A histidine flanked by lysines marked the site on this target, a HicA-family addiction module toxin from the Parcubacteria group. The binder was a 126-residue nanobody, numbered sequentially along its chain. All structures and outcomes were computed rather than measured, with changes in predicted binding read from how a model scored each variant's interface.

Target: MPRFGRKVFSGEETVKILVKHFGFETVKTKGSHVKCRKEVDGRRITTIVPQHKELAPGTFLSALDLAEVTKEKFLIVANKKRK

Starting nanobody: QVQLQESGGGLVQAGGSLRLSCAASGSISSLNVIGWYRQAPGKEREFVAGITYDGSTKYADSVKGRFTISRDNAKNTVYLQMNSLKPEDTAVYYCAVIAKGLFDSGYFDDDFAAYWGQGTQVTVSS

A model of the two together, with the target as the first chain:
Amino acid sequence: MPRFGRKVFSGEETVKILVKHFGFETVKTKGSHVKCRKEVDGRRITTIVPQHKELAPGTFLSALDLAEVTKEKFLIVANKKRK
Amino acid sequence: QVQLQESGGGLVQAGGSLRLSCAASGSISSLNVIGWYRQAPGKEREFVAGITYDGSTKYADSVKGRFTISRDNAKNTVYLQMNSLKPEDTAVYYCAVIAKGLFDSGYFDDDFAAYWGQGTQVTVSS
Repeated sequence: MPRFGRKVFSGEETVKILVKHFGFETVKTKGSHVKCRKEVDGRRITTIVPQHKELAPGTFLSALDLAEVTKEKFLIVANKKRK
Repeated sequence: QVQLQESGGGLVQAGGSLRLSCAASGSISSLNVIGWYRQAPGKEREFVAGITYDGSTKYADSVKGRFTISRDNAKNTVYLQMNSLKPEDTAVYYCAVIAKGLFDSGYFDDDFAAYWGQGTQVTVSS
């Protein structure tokens, strides 16, 4: 497996990946913040992603944690080059 | 998934004190912020106070000097000590999970809290 360099995600990239690959939809955008939500087994899972060009590590990890998406699973999807 | 349960509300005379508790069940990441909001009758829900896992705090101006937020990480519980209560403090008080990036930027619009407790009533009589 090739080694990847360290990647910093933008808010826009993060939202796109959550929507496209993790079943989220955007439910509100206000200022530079996007609220994303999905329903799983009658429960609502909600996260909020600031639309910065580069998310600080704590901000990025907090968004994934609220989304109930592990960093590992997110990176696997985000790093795919082909389908 | 985080579940939040508030307790400690009640009726108190002006000048009195109450201590609210927010017990969290389930997994709480140290990256998340727990805060308190309140909603008075006929008013919008407003931020009161928030605290990070590491103990950093922010307060609404209307409660500074009277309210103190604290947490016990071993018990997964956040407390709001409310002193010198006024009738204007009458509201339903809600515990909420706030994304770290929003807390750090001071962006406390209640539309952007991730999760909410069910609320506890605080009534301050004159």

The nanobody's CDR3 lay across target His33, Lys28, Lys30, Lys35 and Ile48, all on strands. CDR1 and parts of CDR3 met a helical patch that included target Leu61, Ser62, Asp65 and Leu66. Each round was compared with the parent, the best design up to that point.

The first round was p.Lys100Asn/p.Leu102Gln in CDR3. Lys100 had a backbone hydrogen bond to target Ser62, and Leu102 rested against target His33 and Ile48. The variant scored level with the parent, which was kept. Both new residues only grazed the target, but the nanobody's Asp109 settled against target Lys30, perhaps offsetting the losses.

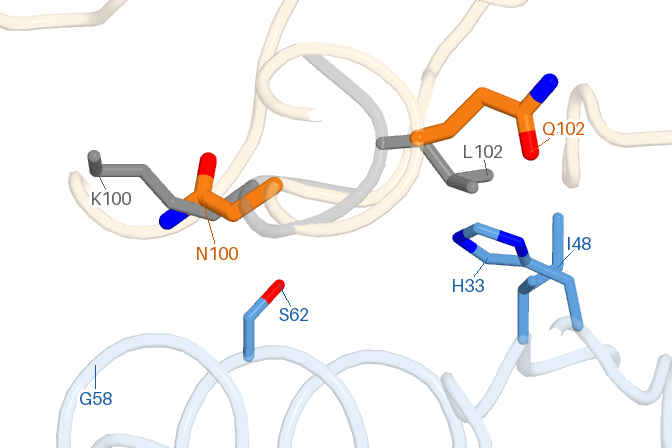
The replacements p.Lys100Asn/p.Leu102Gln near target His33, Ile48, Gly58 and Ser62, with old side chains gray, new ones orange and target residues blue. In every panel, a dashed line is a polar contact in that particular model; the text follows the consensus of the predictions, so the two can differ.

Next came p.Asp111Ile. This CDR3 aspartate formed a salt bridge with target Lys28 and a backbone hydrogen bond to target Lys35. The replacement scored far below the parent, and the model could not place it reliably. Isoleucine cannot pair with a lysine's charge, so the lost salt bridge was the likely cause.

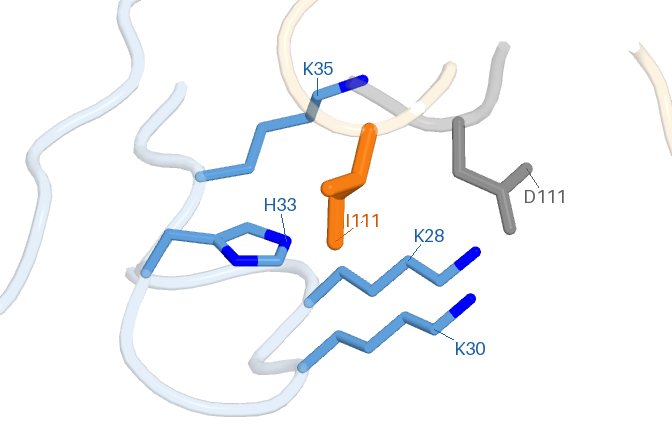
The replacement p.Asp111Ile beside target Lys28, Lys30, His33 and Lys35.

The round p.Tyr107Leu/p.Phe112Leu/p.Tyr115Asp changed three CDR3 aromatics. Tyr107 touched target His33, Phe112 sat among target Lys30, His33, Lys35 and Ile48, and Tyr115 lay against target Leu66 while hydrogen-bonding to the Thr46 backbone. By the score the variant was far inferior. Its pose was uncertain, and no single replacement could be blamed.

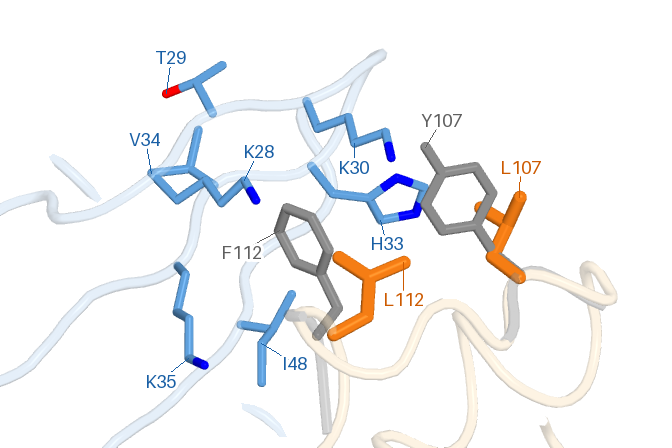
The replacements p.Tyr107Leu/p.Phe112Leu, laid onto the parent's pose, near target Lys30, His33, Lys35 and Ile48.

In p.Ala99Pro, the residue replaced was a CDR3 alanine that brushed target Ile48, Ser62 and Leu66. This scored below the parent and gave no dependable pose. Proline restricts the backbone and may have bent the start of the loop unfavorably.

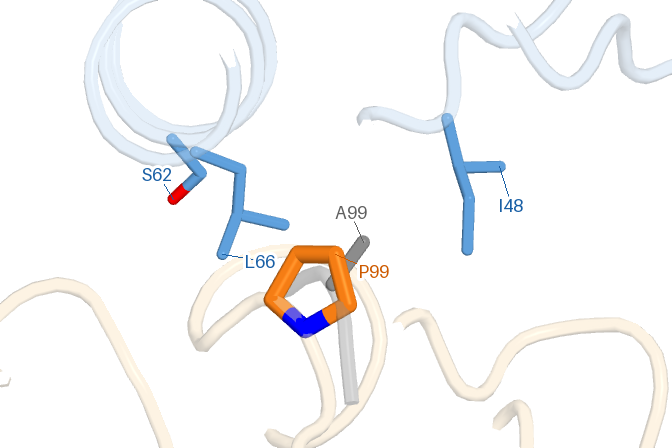
The replacement p.Ala99Pro near target Ile48, Ser62 and Leu66.

The pair p.Gly101Lys/p.Phe112Leu altered a CDR3 glycine that grazed target Thr59, along with the phenylalanine beside target His33. The score fell far below the parent's, and the binding mode was unresolved. Losing glycine's flexibility or adding positive charge near a lysine-rich surface could have hurt, but neither was tested alone.

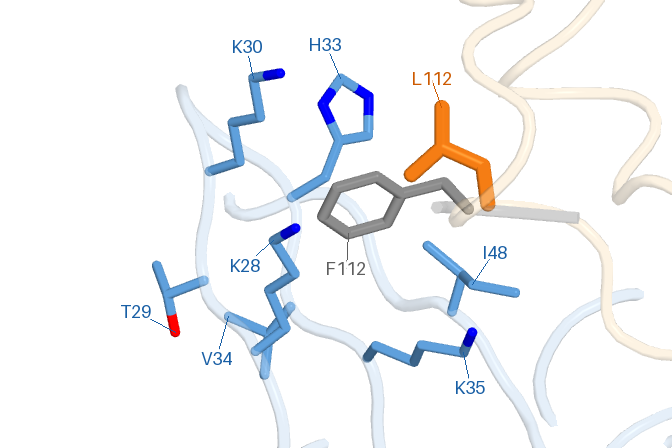
The replacement p.Phe112Leu, laid onto the parent's pose, among target Lys30, His33, Lys35 and Ile48.

With p.Gly101Lys/p.Tyr115Phe, the same glycine was changed together with the tyrosine bonded to the backbone of target Thr46. This pair was also far inferior by the score, with no trustworthy placement. Phenylalanine lacks the hydroxyl that probably made that bond, though Lys101, shared with the previous round, was equally suspect.

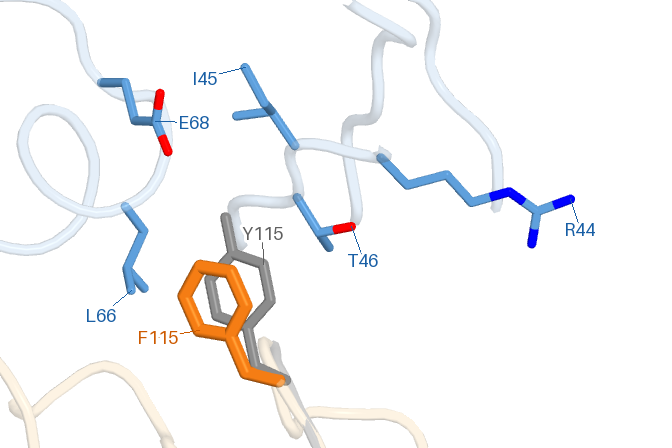
The replacement p.Tyr115Phe, laid onto the parent's pose, near target Thr46 and Leu66.

The round p.Tyr107Phe/p.Asp111Arg changed the residues touching target His33 and Lys28, respectively. It scored far below the parent and could not be positioned with confidence. Arginine would face the target's lysines with a like charge, a plausible cause given the isoleucine result, although the replacements were not separated.

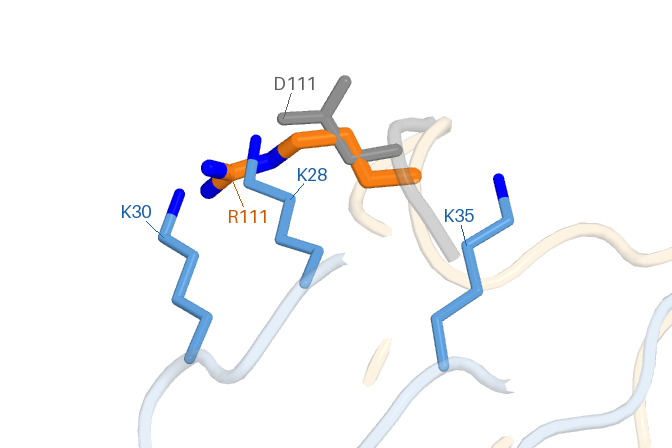
The replacement p.Asp111Arg, laid onto the parent's pose, facing target Lys28, Lys30 and Lys35.

In CDR1, p.Ser29Glu replaced a serine in light contact with target Asp65. The variant was inferior by the score, and its pose was doubtful. Repulsion between the neighboring carboxylates was a likely reason.

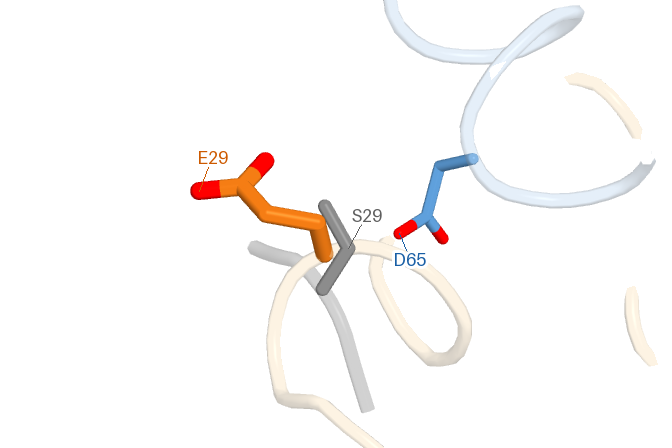
The replacement p.Ser29Glu, laid onto the parent's pose, beside target Asp65.

The combination p.Leu31Ser/p.Tyr107Phe/p.Tyr115Pro spanned both loops. Leu31 in CDR1 rested on target Leu61 and Ser62, while the tyrosines met target His33, Thr46 and Leu66. It scored below the parent, again without a settled pose. Serine offers less nonpolar surface and proline has no hydroxyl, so several losses may have contributed.

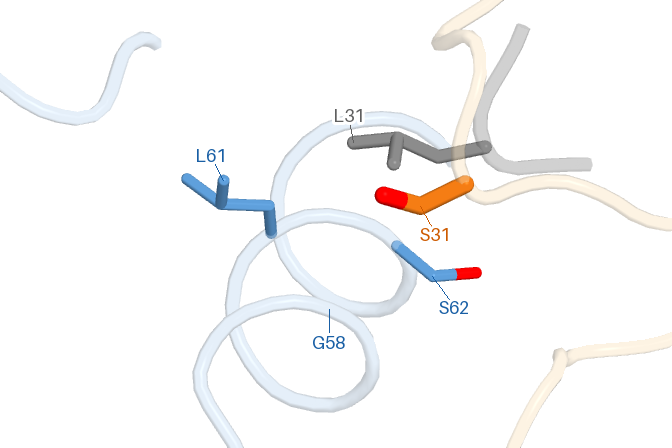
The replacement p.Leu31Ser near target Gly58, Leu61 and Ser62.

On its own, p.Leu31Tyr changed that same leucine over target Leu61 and Ser62. It scored above the parent and was carried forward. Tyrosine kept both contacts and reached target Gly58. Glycine leaves an open patch on a helix, which a broad ring probably covered better.

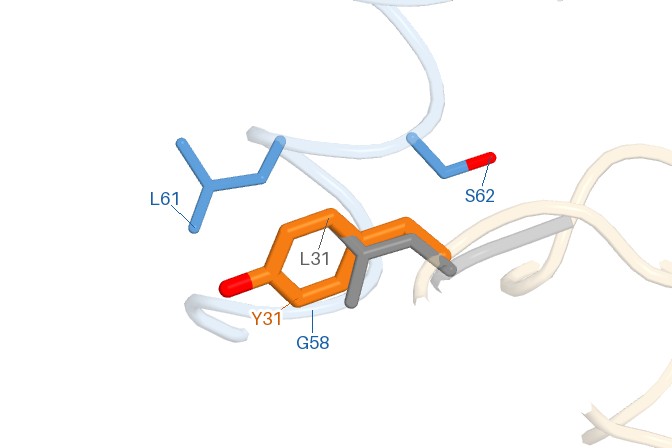
The replacement p.Leu31Tyr against target Gly58, Leu61 and Ser62.

The following round was p.Ser30Arg/p.Lys100Leu/p.Leu102Val. Ser30 in CDR1 had no lasting target contact, Lys100 bonded through its backbone to target Ser62, and Leu102 touched target His33 and Ile48. Superior by the score, this variant became the parent. Leu100 kept the bond and added contact with target Gly58, Val102 held on to Ile48, and Arg30 found no steady partner. Elsewhere, the nanobody's Phe112 and Tyr115 lost contact with target Lys28 and Leu66, respectively. Nonpolar cover of the helix may have helped, but this round could not assign the credit.

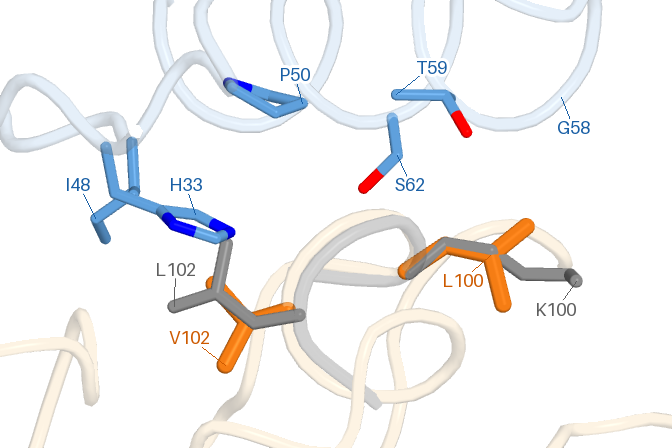
The replacements p.Lys100Leu/p.Leu102Val near target His33, Ile48, Gly58 and Ser62.

Then p.Tyr107Asn replaced the CDR3 ring lying against target His33. The score was about unchanged, and the parent stayed. Asparagine made no persistent contact, suggesting that the ring had contributed little.

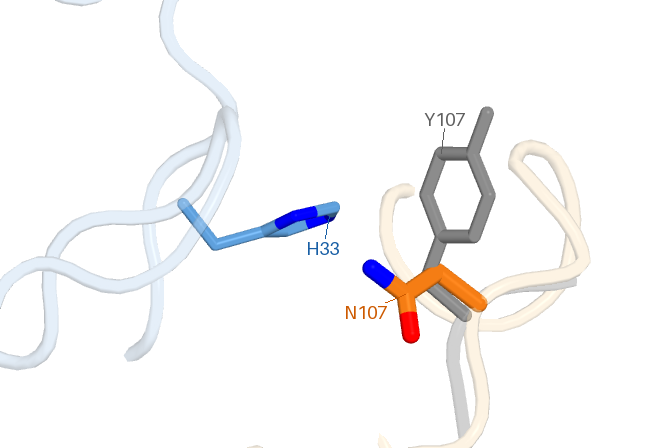
The replacement p.Tyr107Asn near target His33.

In p.Tyr31Lys/p.Asp109Asn, the old residues were the tyrosine over target Leu61 and Ser62 and a CDR3 aspartate salt-bridged to target Lys30. The pair scored on a par with the parent and was not retained. Lys31 preserved both helix contacts, presumably through its long carbon chain, while Asn109 only skimmed Lys30. That salt bridge appeared dispensable, unless Lys31 compensated for it.

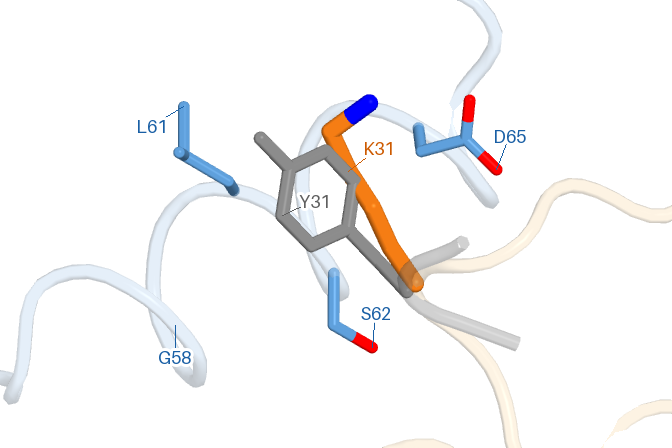
The replacement p.Tyr31Lys near target Gly58, Leu61, Ser62 and Asp65.

The replacement p.Ala114Ile enlarged a CDR3 residue that lightly touched target Thr46, Ile48 and Leu66. By the score it was comparable to the parent, which remained in place. Isoleucine sat more firmly against these residues, so the contacts did not explain the lack of gain.

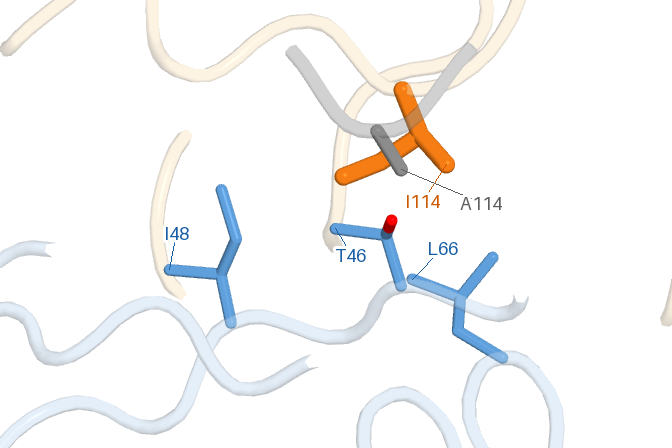
The replacement p.Ala114Ile against target Thr46, Ile48 and Leu66.

The round p.Phe112Leu/p.Ala113Val changed CDR3 neighbors. Phe112 now lay against target Lys30 and His33, and Ala113 grazed target Lys35 and Ile48. The variant scored above the parent and succeeded it. Leu112 kept the ring's contacts and Val113 gained a backbone hydrogen bond to target Lys35, while the nanobody's Tyr107 left His33. Valine favors an extended backbone and may have aligned the loop with the target strand, though its effect was not isolated. Leu112 was evidently acceptable here, which cast suspicion on its companions in earlier rounds.

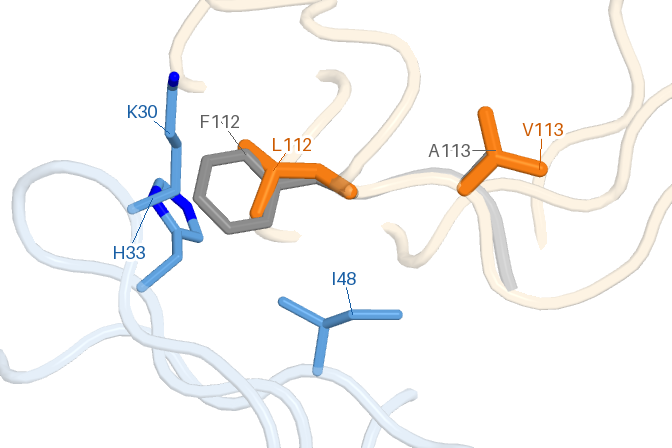
The replacements p.Phe112Leu/p.Ala113Val near target Lys30, His33 and Ile48.

With p.Ala99Glu, the alanine close to target Ile48, Ser62 and Leu66 was changed again. The result was far inferior by the score. Glutamate pressed against those residues as well as target Pro50 and Ala63. Despite the added contact, it probably buried a charge in a tight, mostly nonpolar space with no partner to balance it.

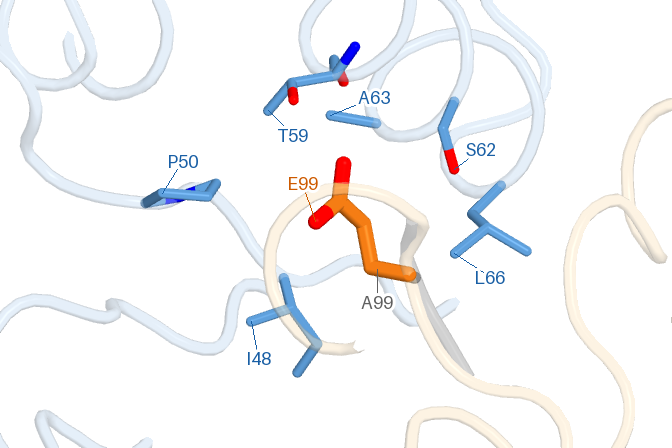
The replacement p.Ala99Glu among target Ile48, Pro50, Ser62, Ala63 and Leu66.

In p.Leu100Ser, the outgoing leucine covered target Gly58 and made a backbone hydrogen bond to target Ser62. Serine scored below the parent. The bond survived but the Gly58 contact did not, suggesting that leucine's nonpolar bulk was useful in this parent.

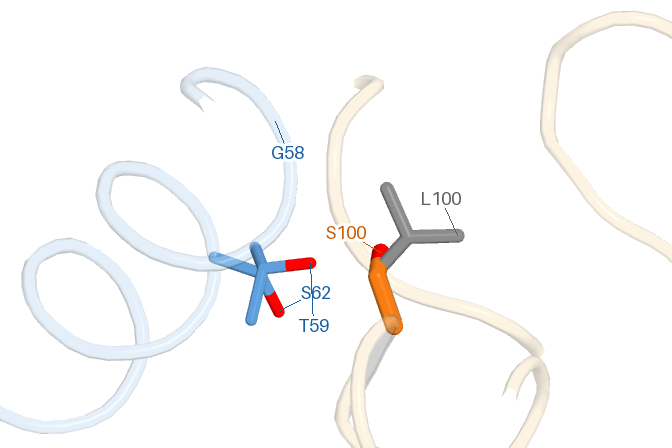
The replacement p.Leu100Ser near target Gly58, Thr59 and Ser62.

The pair p.Leu112Trp/p.Tyr115Trp replaced the leucine against target Lys30 and His33 and the tyrosine engaging target Thr46 and Leu66. Its score was far below the parent's. Trp112 spread widely over the target strands, and the nanobody's Tyr31, Ser105 and Tyr107 gained contacts. Trp115, however, lost the Thr46 hydrogen bond and merely brushed target Arg44. That loss, or crowding by the large rings, may have outweighed the gains.

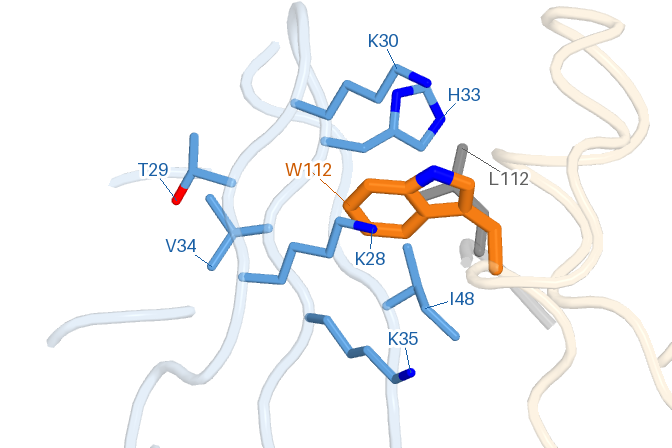
The replacement p.Leu112Trp near target Lys28, Lys30, His33, Lys35 and Ile48.

The round p.Leu112Phe/p.Ala114Arg restored the original residue beside target Lys30 and His33 and replaced the alanine touching target Leu66. By the score it was far inferior to the parent. Phe112 met target Lys30 and Ile48. Arg114 formed a salt bridge with target Glu68 and hydrogen bonds to the Thr46 and Leu66 backbones, but came close to the like charge of target Arg43. Despite some gains elsewhere, the nanobody lost its hydrogen bonds from Tyr115 to target Thr46 and from Ser29 to target Asp65. Since earlier parents had carried Phe112, arginine was the likelier cause.

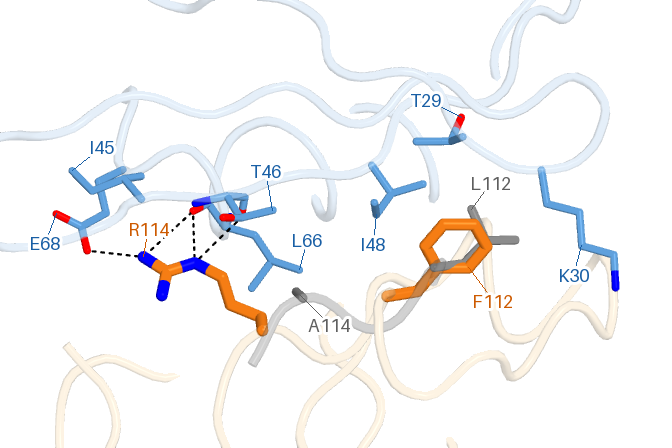
The replacements p.Leu112Phe/p.Ala114Arg near target Lys30, Thr46, Ile48, Leu66 and Glu68.

The best design overall carried p.Ser30Arg/p.Leu31Tyr/p.Lys100Leu/p.Leu102Val/p.Phe112Leu/p.Ala113Val. It scored far above the starting nanobody, and its interface was predicted with confidence.

Final nanobody: QVQLQESGGGLVQAGGSLRLSCAASGSISRYNVIGWYRQAPGKEREFVAGITYDGSTKYADSVKGRFTISRDNAKNTVYLQMNSLKPEDTAVYYCAVIALGVFDSGYFDDDLVAYWGQGTQVTVSS

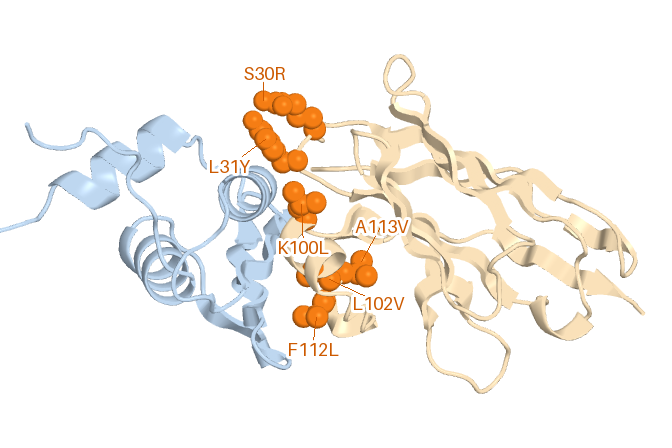
The whole final complex, with the target pale blue, the nanobody pale orange and side chains that differ from the start as orange spheres.

Against the target's strands, the predictions favored an acidic nanobody residue at 111 to pair with Lys28, and backbone hydrogen bonds from 111 and 113 to Lys35. Moderate nonpolar side chains suited the nearby positions: valine at 102, leucine at 112 and valine at 113, though each arrived with other replacements. Tyr115 was best kept for its bond to the target Thr46 backbone, since every variant replacing it scored lower, always with other changes present. Nanobody positions 107 and 109 appeared more tolerant.

Over the target's helical patch, the predictions favored a large side chain such as tyrosine at 31 and leucine at 100, covering Gly58, Leu61 and Ser62. The nanobody's Asn32 bonded to target Ser62 and Asp65 but was never varied. Alanine sufficed at 114 and was preferred at 99. The replacements to avoid were glutamate at 29 or 99, proline at 99, loss of the acid at 111 and, less certainly, lysine at 101 or arginine at 114. Extra contact alone did not improve predicted binding, and it tended to come with a lower score when it buried a charge or displaced an existing hydrogen bond.